Biochemist: The target is a CarD family transcriptional regulator from Selenomonas.

Target sequence: MQVGDRVFYPMHGAGVISGVESCEVLGENKDYFVLKMPMGNLKVMIPQDNVENLGLREIISRDQVEDIRTVLKDKPERVLGSWNKRFHAILERMKKGDILDVAAVMRNLSLQDRHRKISSGERRLMDLARQMLVSELVYACDKTPAEVEQWIDDQLERKSA

Starting minibinder: MEELTASELYKIGREQAKKEGIDIKNKPFELSVKVEDPNGKVKELYFSFDANGELVHVLIKEA

This is the structural model for those sequences.
């Protein structure tokens, strides 16, 4: 990874490596990536030697966008178990940083919310999943956030029975 | 410069941990602090430190 790379940070979204800075930490010089993530008005400093452990990855290719469309159009999944088990399963799925899992989580919660109000905790996860998905598609498709939001909503459209 | 450097951010985090009485080489910890950058803008800093007192990441959010 290098300055200028478009990257995804699981749970925080997509951004660009804007620079590298050196800092003395406990008597040793350490290099940090500077990430700029415009979707959250967020700047992140990450030690270069920790990027793999944090799950930092490159932005998906355009070819993978069609896989996202397929996930968003598919039937929602039913997750079994108590509320606590379901909540933790959602969180763990999102932490993996696989964009198809993020899309599936966002789809499931969005469609569930249309039928029955989801919990405040689930709403925070739905909003986070949407933010992560939007931020990656902005970079993968070179579109505005508004264009991506509309595209997502179009894929979530369901016909009345 | 208009933005806080990595060294300035690390120093802020270490000073805040000291103020809170946190033993930096004991266990992982997180803390947050509001600061004013050189331009007078308020930023929220979210620090995550590991058990060795090394920085996992810093999130810098405009307040």
């Amino acid at each position: 990874m290098q300055v200028g790379d478009r990257v995804f940070y699981p749970m925080h979204g997509a951004g660009v490596i804007s620079g590298v800075e050196s800092c003395e930490v406990l008597g040793e010089n350490k290099d940090y990536f500077v990430l700029k993530m415009p979707m959250g008005n967020l700047k992140v400093m990450i030690p270069q030697d920790n990027v793999e452990n944090l799950g930092l990855r490159e932005i998906i290719s355009r070819d993978q966008v069609e896989d996202i469309r397929t996930v968003l159009k598919d039937k929602p999944e039913r997750v079994l178990g108590s509320w606590n088990k379901r909540f933790h399963a959602i969180l763990e799925r999102m932490k993996k940083g696989d964009i198809l899992d993020v899309a599936a989580v966002m789809r499931n919660l969005s469609l569930q919310d249309r039928h029955r109000k989801i919990s405040s905790g689930e709403r925070r996860l739905m909003d986070l999943a949407r933010q992560m998905l939007v931020s990656e598609l902005v970079y993968a498709c070179d579109k505005t956030p508004a264009e991506v939001e509309q595209w997502i909503d179009d894929q979530l459209e369901r016909k009345s029975a | 410069m208009e933005e806080l450097t990595a060294s300035e951010l690390y120093k802020i985090g270490r000073e805040q941990a000291k103020k809170e009485g946190i033993d930096i080489k004991n266990k992982p910890f997180e803390l947050s602090v509001k600061v004013e950058d050189p331009n007078g803008k308020v930023k929220e800093l979210y620090f995550s430190f590991d058990a060795n007192g090394e920085l996992v990441h810093v999130l810098i959010k405009e307040a």

All structures and binding outcomes here are computed, not measured.

Do the binder replacements Glu3Asn and Leu55Ile tighten binding?

Structural biologist: No, predicted binding is essentially unchanged. Loop residue 3 gives up its salt bridge to the target's Lys43, while Ile55 rests against the target's Tyr32 as leucine does. The salt bridge seems dispensable in this pairing.

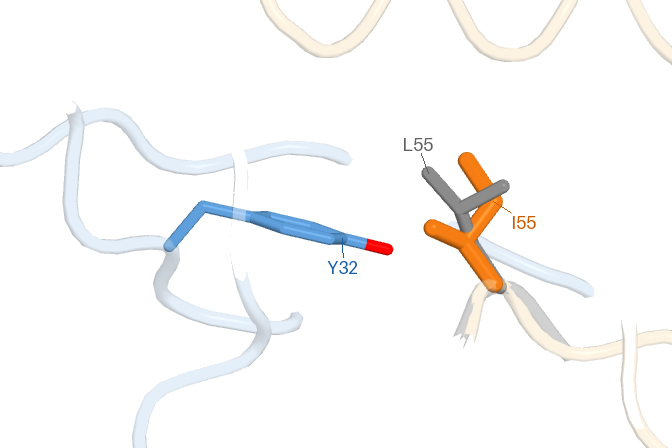
Leu55Ile beside Tyr32, with the old side chain gray, the new one orange and target residues blue. Here and below, any dashes link polar atoms that lie close in one sampled model; the text follows the consensus of the predictions, so the two can differ.

Biochemist: Is Glu54Asp with Glu62Tyr beneficial, detrimental or neutral?

Structural biologist: Neutral, by prediction. The shorter Asp54 keeps a loop salt bridge to the target's Lys30 and avoids the like-charged Glu28, but loses contact with Val25. Tyr62 lies against the target's Asn41 and Lys43, with backbone hydrogen bonds to Asn41. Gains and losses may cancel.

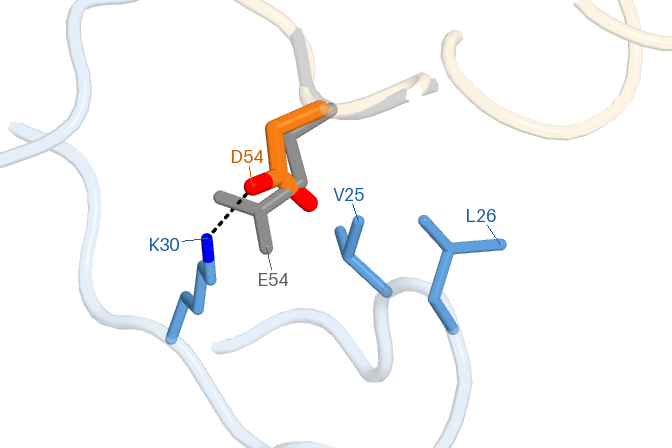
Glu54Asp with the target's Val25, Leu26 and Lys30.

Biochemist: Could Glu54Asp with Val58Phe weaken the interaction?

Structural biologist: Yes, the expected loss is large. Asp54 behaves as before. Phe58, in the binder's third strand, keeps its backbone pairing with the target's Met45 and also reaches Tyr32. The ring may crowd this spot, though the contacts show no clear cause and it isn't tested alone.

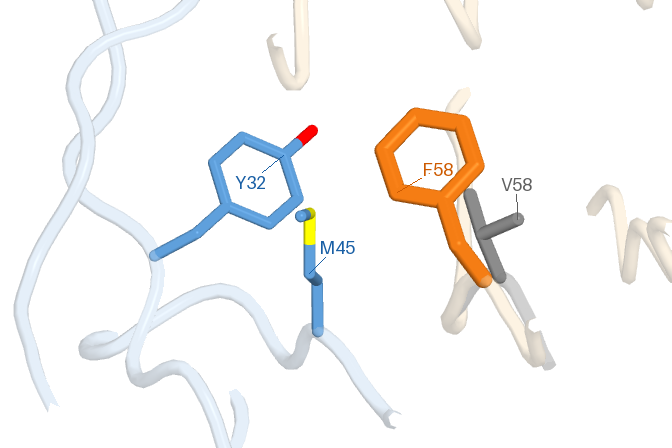
Val58Phe with the target's Tyr32 and Met45.

Biochemist: How does Ala6Gln with Lys61His stack up against the current lead?

Structural biologist: Far behind in predicted binding. Ala6, in the first helix, contacts the target's Glu21, and Lys61 grazes target residues 40 to 42. This candidate cannot be placed reliably on the target, so I can't say which replacement is responsible.

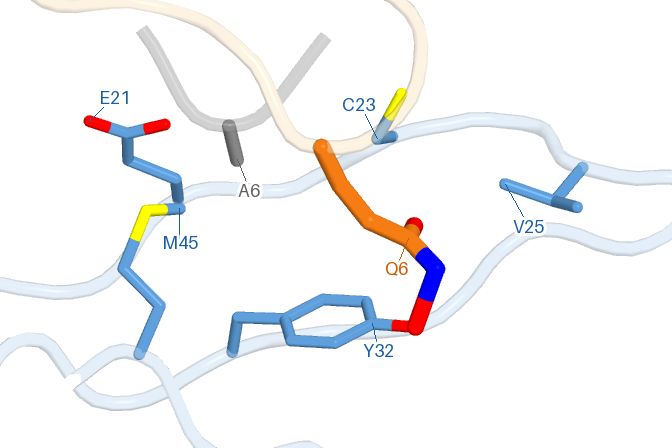
Ala6Gln with the target's Glu21, Cys23, Tyr32 and Met45.

Biochemist: Does Ala6Tyr with Val58Leu bind more tightly?

Structural biologist: No, modelled binding is about the same. Tyr6 spreads across the target's Glu21, Val34 and Met45 but loses its backbone hydrogen bond to Glu21. Leu58 preserves valine's contacts with Met45. Position 6 apparently has room for a large side chain.

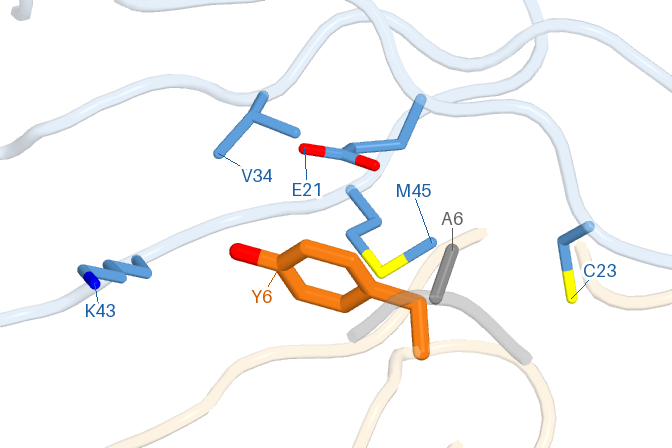
Ala6Tyr with the target's Glu21, Val34 and Met45.

Biochemist: Which label fits Thr5Met with Gly53Val?

Structural biologist: Detrimental, in the prediction. Met5, like threonine, only brushes the target's Glu21. Val53 loses glycine's faint contact with Leu26, and the binder's Tyr10 comes off the target's Cys23. Glycine allows backbone shapes that valine resists, so the loop may be strained.

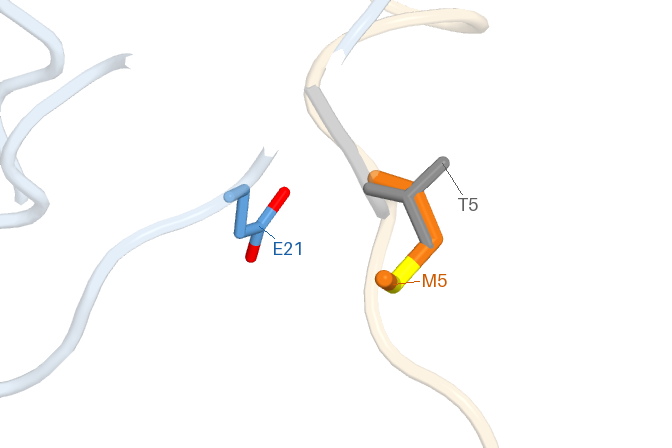
Thr5Met beside the target's Glu21.

Biochemist: Might Ala6Ser with Leu59Met loosen the complex?

Structural biologist: Yes, it is predicted to. Ser6 adds a hydrogen bond to the target's Glu21 and touches Cys23, while Met59, in the third strand, keeps leucine's contacts with His12 and Val44. These contacts don't account for the decline.

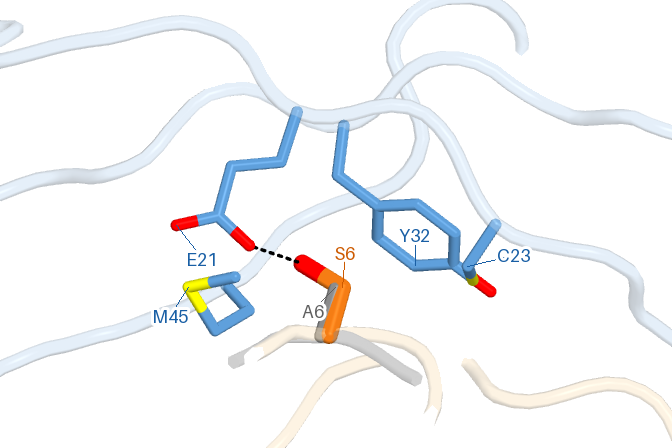
Ala6Ser with the target's Glu21 and Cys23.

Biochemist: Where does Arg14Tyr with Glu54Trp stand?

Structural biologist: Roughly level in computed binding. Tyr14, on the first helix, meets the target's Val25. Trp54 covers Val25, Leu26, Glu28 and Lys30 but sacrifices the salt bridge, and binder residues 6 and 10 pick up the target's Tyr32. Broader contact brings no evident advantage.

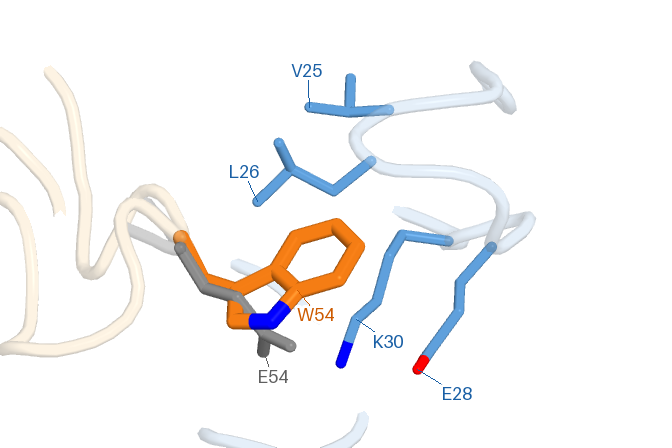
Glu54Trp with the target's Val25, Leu26, Glu28 and Lys30.

Biochemist: Do Tyr10Phe and Ile60Val give tighter binding?

Structural biologist: No, predicted binding is weaker. Without its hydroxyl, helix residue 10 keeps the target's Val25 but loses Cys23. Val60 retains the backbone pairing and packing with Lys43, though with one carbon fewer. Either trimming could matter.

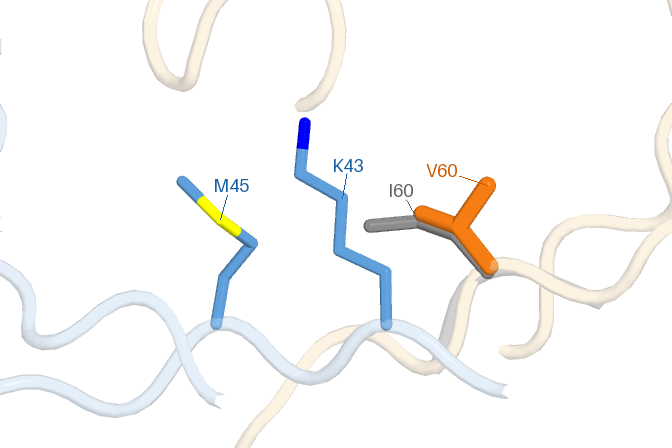
Ile60Val with the target's Lys43 and Met45.

Biochemist: How would you classify Glu3Leu with Leu59Phe?

Structural biologist: As detrimental to modelled binding. Leu3 cannot form the salt bridge to the target's Lys43. Phe59 adds Tyr9 and Leu42 to its target neighbours His12 and Val44. Since an earlier candidate loses that bridge without harm, the ring may fit poorly, but that is an inference.

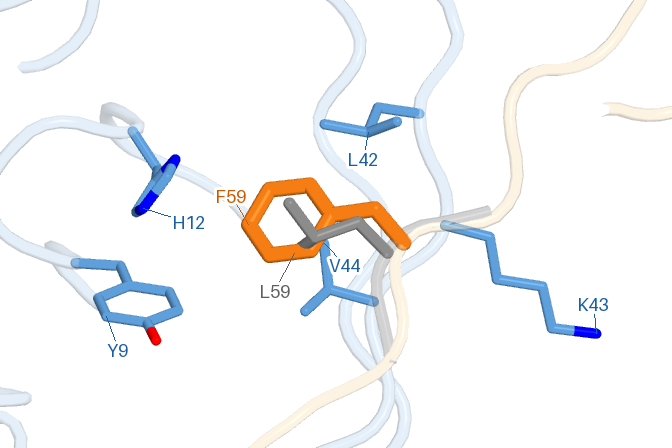
Leu59Phe with the target's Tyr9, His12, Leu42 and Val44.

Biochemist: Could Tyr10Phe with Leu59Met weaken binding?

Structural biologist: Yes, that is the prediction. Phe10 again loses the target's Cys23, while Met59 touches Tyr9, His12 and Val44. Each replacement now appears in two weaker candidates, which hints that tyrosine and compact, branched leucine suit these sites, without isolating either.

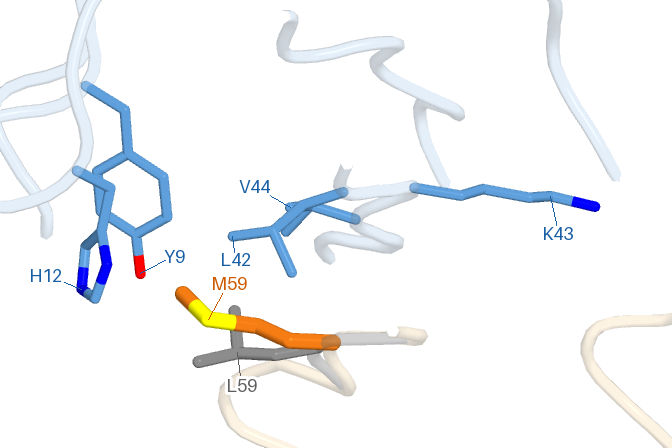
Leu59Met with the target's Tyr9, His12 and Val44.

Biochemist: How does Ala6Ile with Lys61Arg compare?

Structural biologist: It comes out ahead in predicted binding and becomes the current lead. Ile6 keeps the backbone hydrogen bond to the target's Glu21 and extends to Cys23, Tyr32 and Met45, a largely nonpolar patch that plausibly suits a branched hydrocarbon. Arg61 settles against Leu42, so both may contribute.

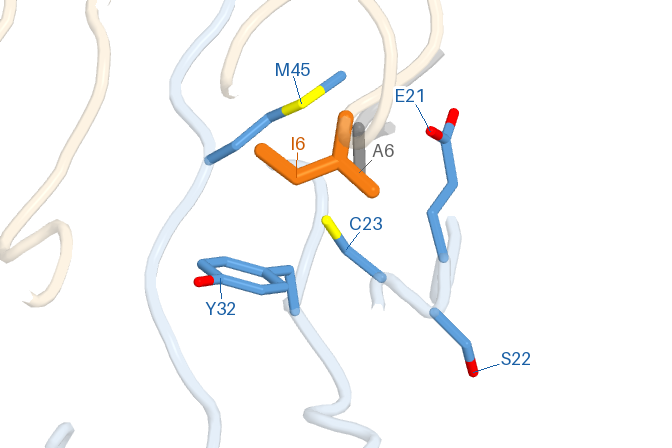
Ala6Ile with the target's Glu21, Cys23, Tyr32 and Met45.

Biochemist: On that lead, do Met1Gln and Leu55Ile tighten binding?

Structural biologist: Yes, modelled binding is tighter, and both carry forward. Neither residue at position 1 holds the target, and Ile55 only skims Tyr32 and Pro47. Elsewhere, the binder's Tyr10 gains packing and a hydrogen bond with Tyr32, and Glu54 packs against Val25. The benefit may be indirect.

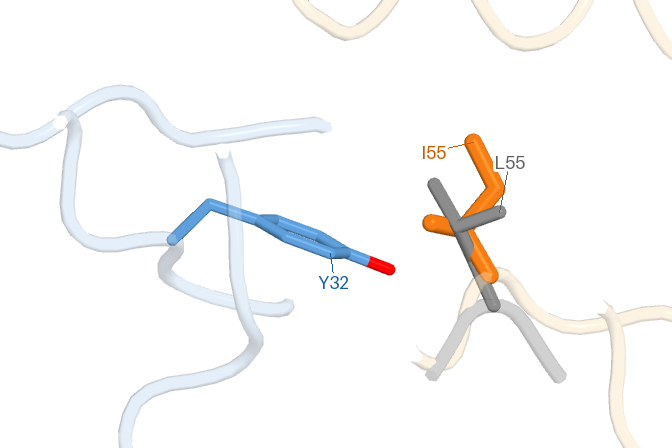
Leu55Ile beside the target's Tyr32.

Biochemist: What label goes on Leu45Ile with Glu54Gln?

Structural biologist: Beneficial by prediction, making this the current lead. Binder residue 45, in the second strand, stays off the interface. Gln54 trades the salt bridge with the target's Lys30 for a hydrogen bond to the Val25 backbone, and lies against Val25 and Glu28. A neutral amide may sit more comfortably beside that acid, though the pair shares the credit. The binder's Ile24 also gains Leu26, while Tyr10 releases Tyr32 and Val58 loses its packing on Met45.

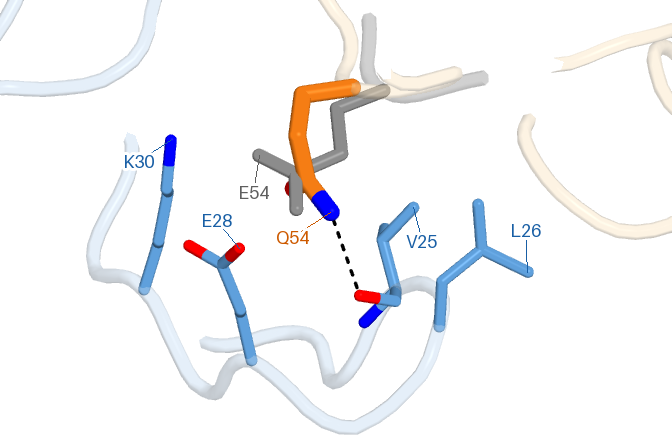
Glu54Gln with the target's Val25, Leu26, Glu28 and Lys30.

Biochemist: Could Leu4Ile with Glu62Lys cost any affinity?

Structural biologist: Unlikely; it is expected to stay similar. Loop residue 4 hardly reaches the target's Lys43 and Met45 either way. Lys62 rests against Asn41 without the backbone hydrogen bonds that Glu62 makes in the current lead, suggesting a forgiving edge.

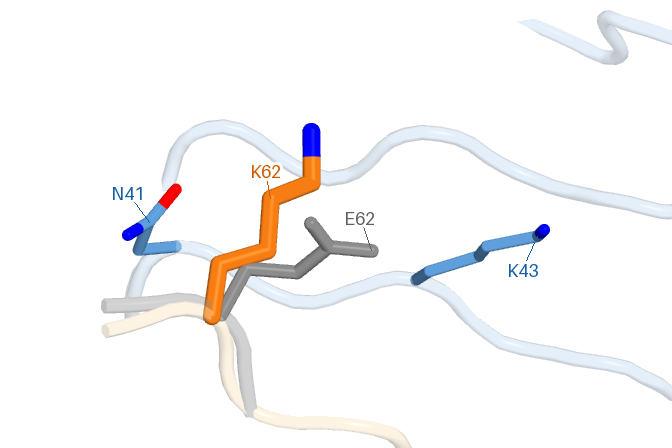
Glu62Lys with the target's Asn41 and Lys43.

Biochemist: How does Glu3Arg with Gln54Asn measure up?

Structural biologist: Behind the current lead in predicted binding. Arg3 loses the salt bridge, its charge now matching the target's Lys43. The shorter Asn54 bonds to Lys30 instead of the Val25 backbone and leaves Val25 and Glu28. The binder's Ile24 loses Leu26, although Arg61 regains Leu42. Charge, reach or both could be responsible.

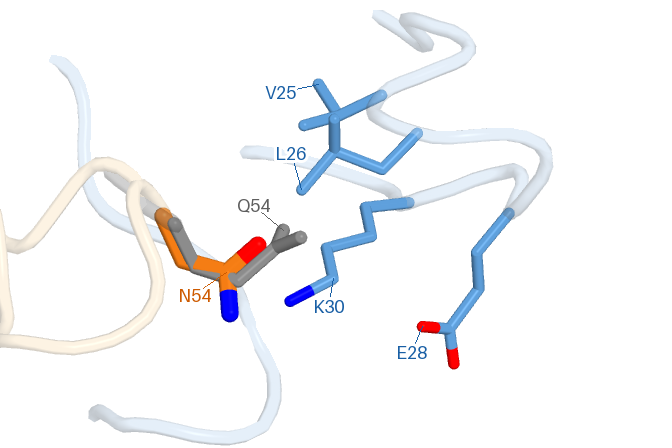
Gln54Asn with the target's Val25, Glu28 and Lys30.

Biochemist: Does Ser7Gln with His57Glu bind more tightly?

Structural biologist: No, computed binding hardly moves. Gln7, on the first helix, makes fuller contact with the target's Cys23. Glu57, in the third strand, hydrogen-bonds to Tyr9 as histidine does, so either polar partner seems to serve.

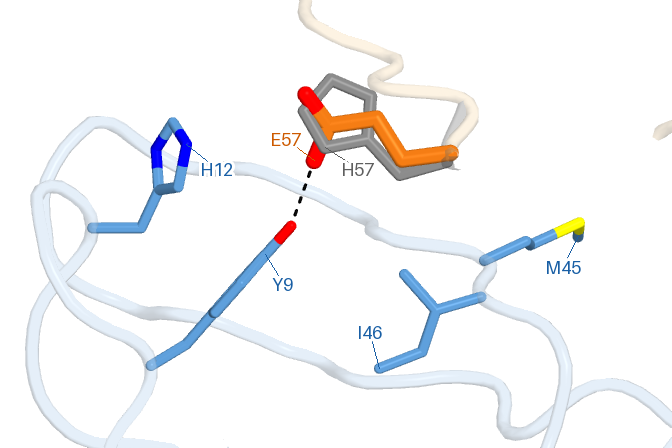
His57Glu with the target's Tyr9 and His12.

Biochemist: Is Ile55Val with Ile60Asp helpful, harmful or neutral?

Structural biologist: Harmful, according to the prediction. Val55 still meets the target's Tyr32, and Asp60 still pairs with the Lys43 backbone, but forms no salt bridge. Some contacts appear elsewhere, while the binder's Ile24 loses Leu26 and Gln54 loses Glu28. Aspartate is a poor strand former and offers little nonpolar surface, which may contribute.

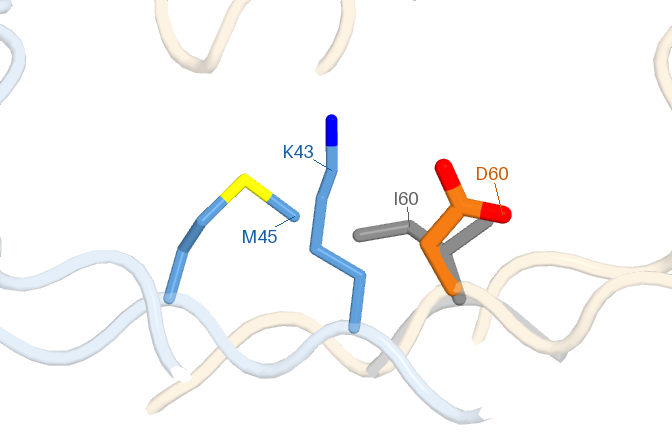
Ile60Asp with the target's Lys43 and Met45.

Biochemist: Would Arg61Glu with Glu62Pro weaken the interaction?

Structural biologist: Probably not; predicted binding stays similar. Residue 61 only grazes the target's Gly40, Asn41 and Leu42 with either charge. Pro62, lacking an amide hydrogen, touches Asn41 without the backbone bonds. Again this end seems tolerant.

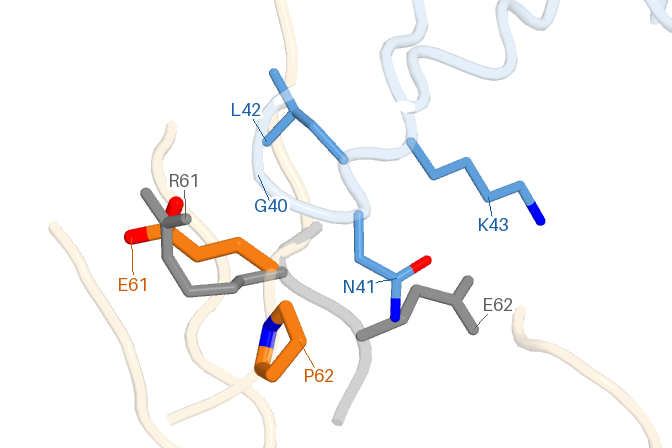
Arg61Glu and Glu62Pro with the target's Gly40, Asn41, Leu42 and Lys43.

Biochemist: Which design is best overall?

Structural biologist: The one carrying Met1Gln, Ala6Ile, Leu45Ile, Glu54Gln, Leu55Ile and Lys61Arg. Its predicted binding is far better than the start's, with a confidently modelled interface.

Final sequence: QEELTISELYKIGREQAKKEGIDIKNKPFELSVKVEDPNGKVKEIYFSFDANGQIVHVLIREA

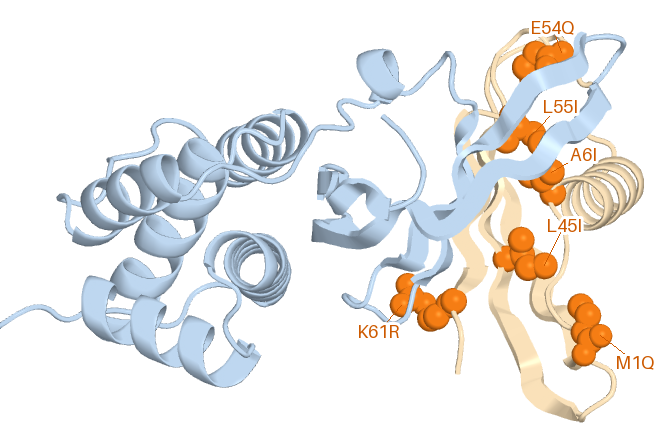
The final complex, with the target pale blue, the binder pale orange and side chains that differ from the start as orange spheres.

Biochemist: So what does this target want from a binder?

Structural biologist: The predictions favor a strand whose residues 58 and 60 pair with the backbone of the target's Met45 and Lys43. It carries branched nonpolar side chains, Val56, Val58, Leu59 and Ile60, and a polar residue at 57 for the target's Tyr9. On the helix, they favor Ile6 against the target's Cys23, Tyr32 and Met45, and Tyr10 against Cys23 and Val25. In the loop, they favor Gln54 reaching the Val25 backbone and an aliphatic residue at 55 beside Tyr32. Positions 61 and 62 accept several charges.

Replacements always come in pairs, so the cautions are tentative. The predictions lean against phenylalanine at 10, 58 or 59, methionine at 59, smaller residues at 60, glutamine or serine at 6, arginine at 3 and valine in place of Gly53. Extra contacts alone don't reliably improve predicted binding.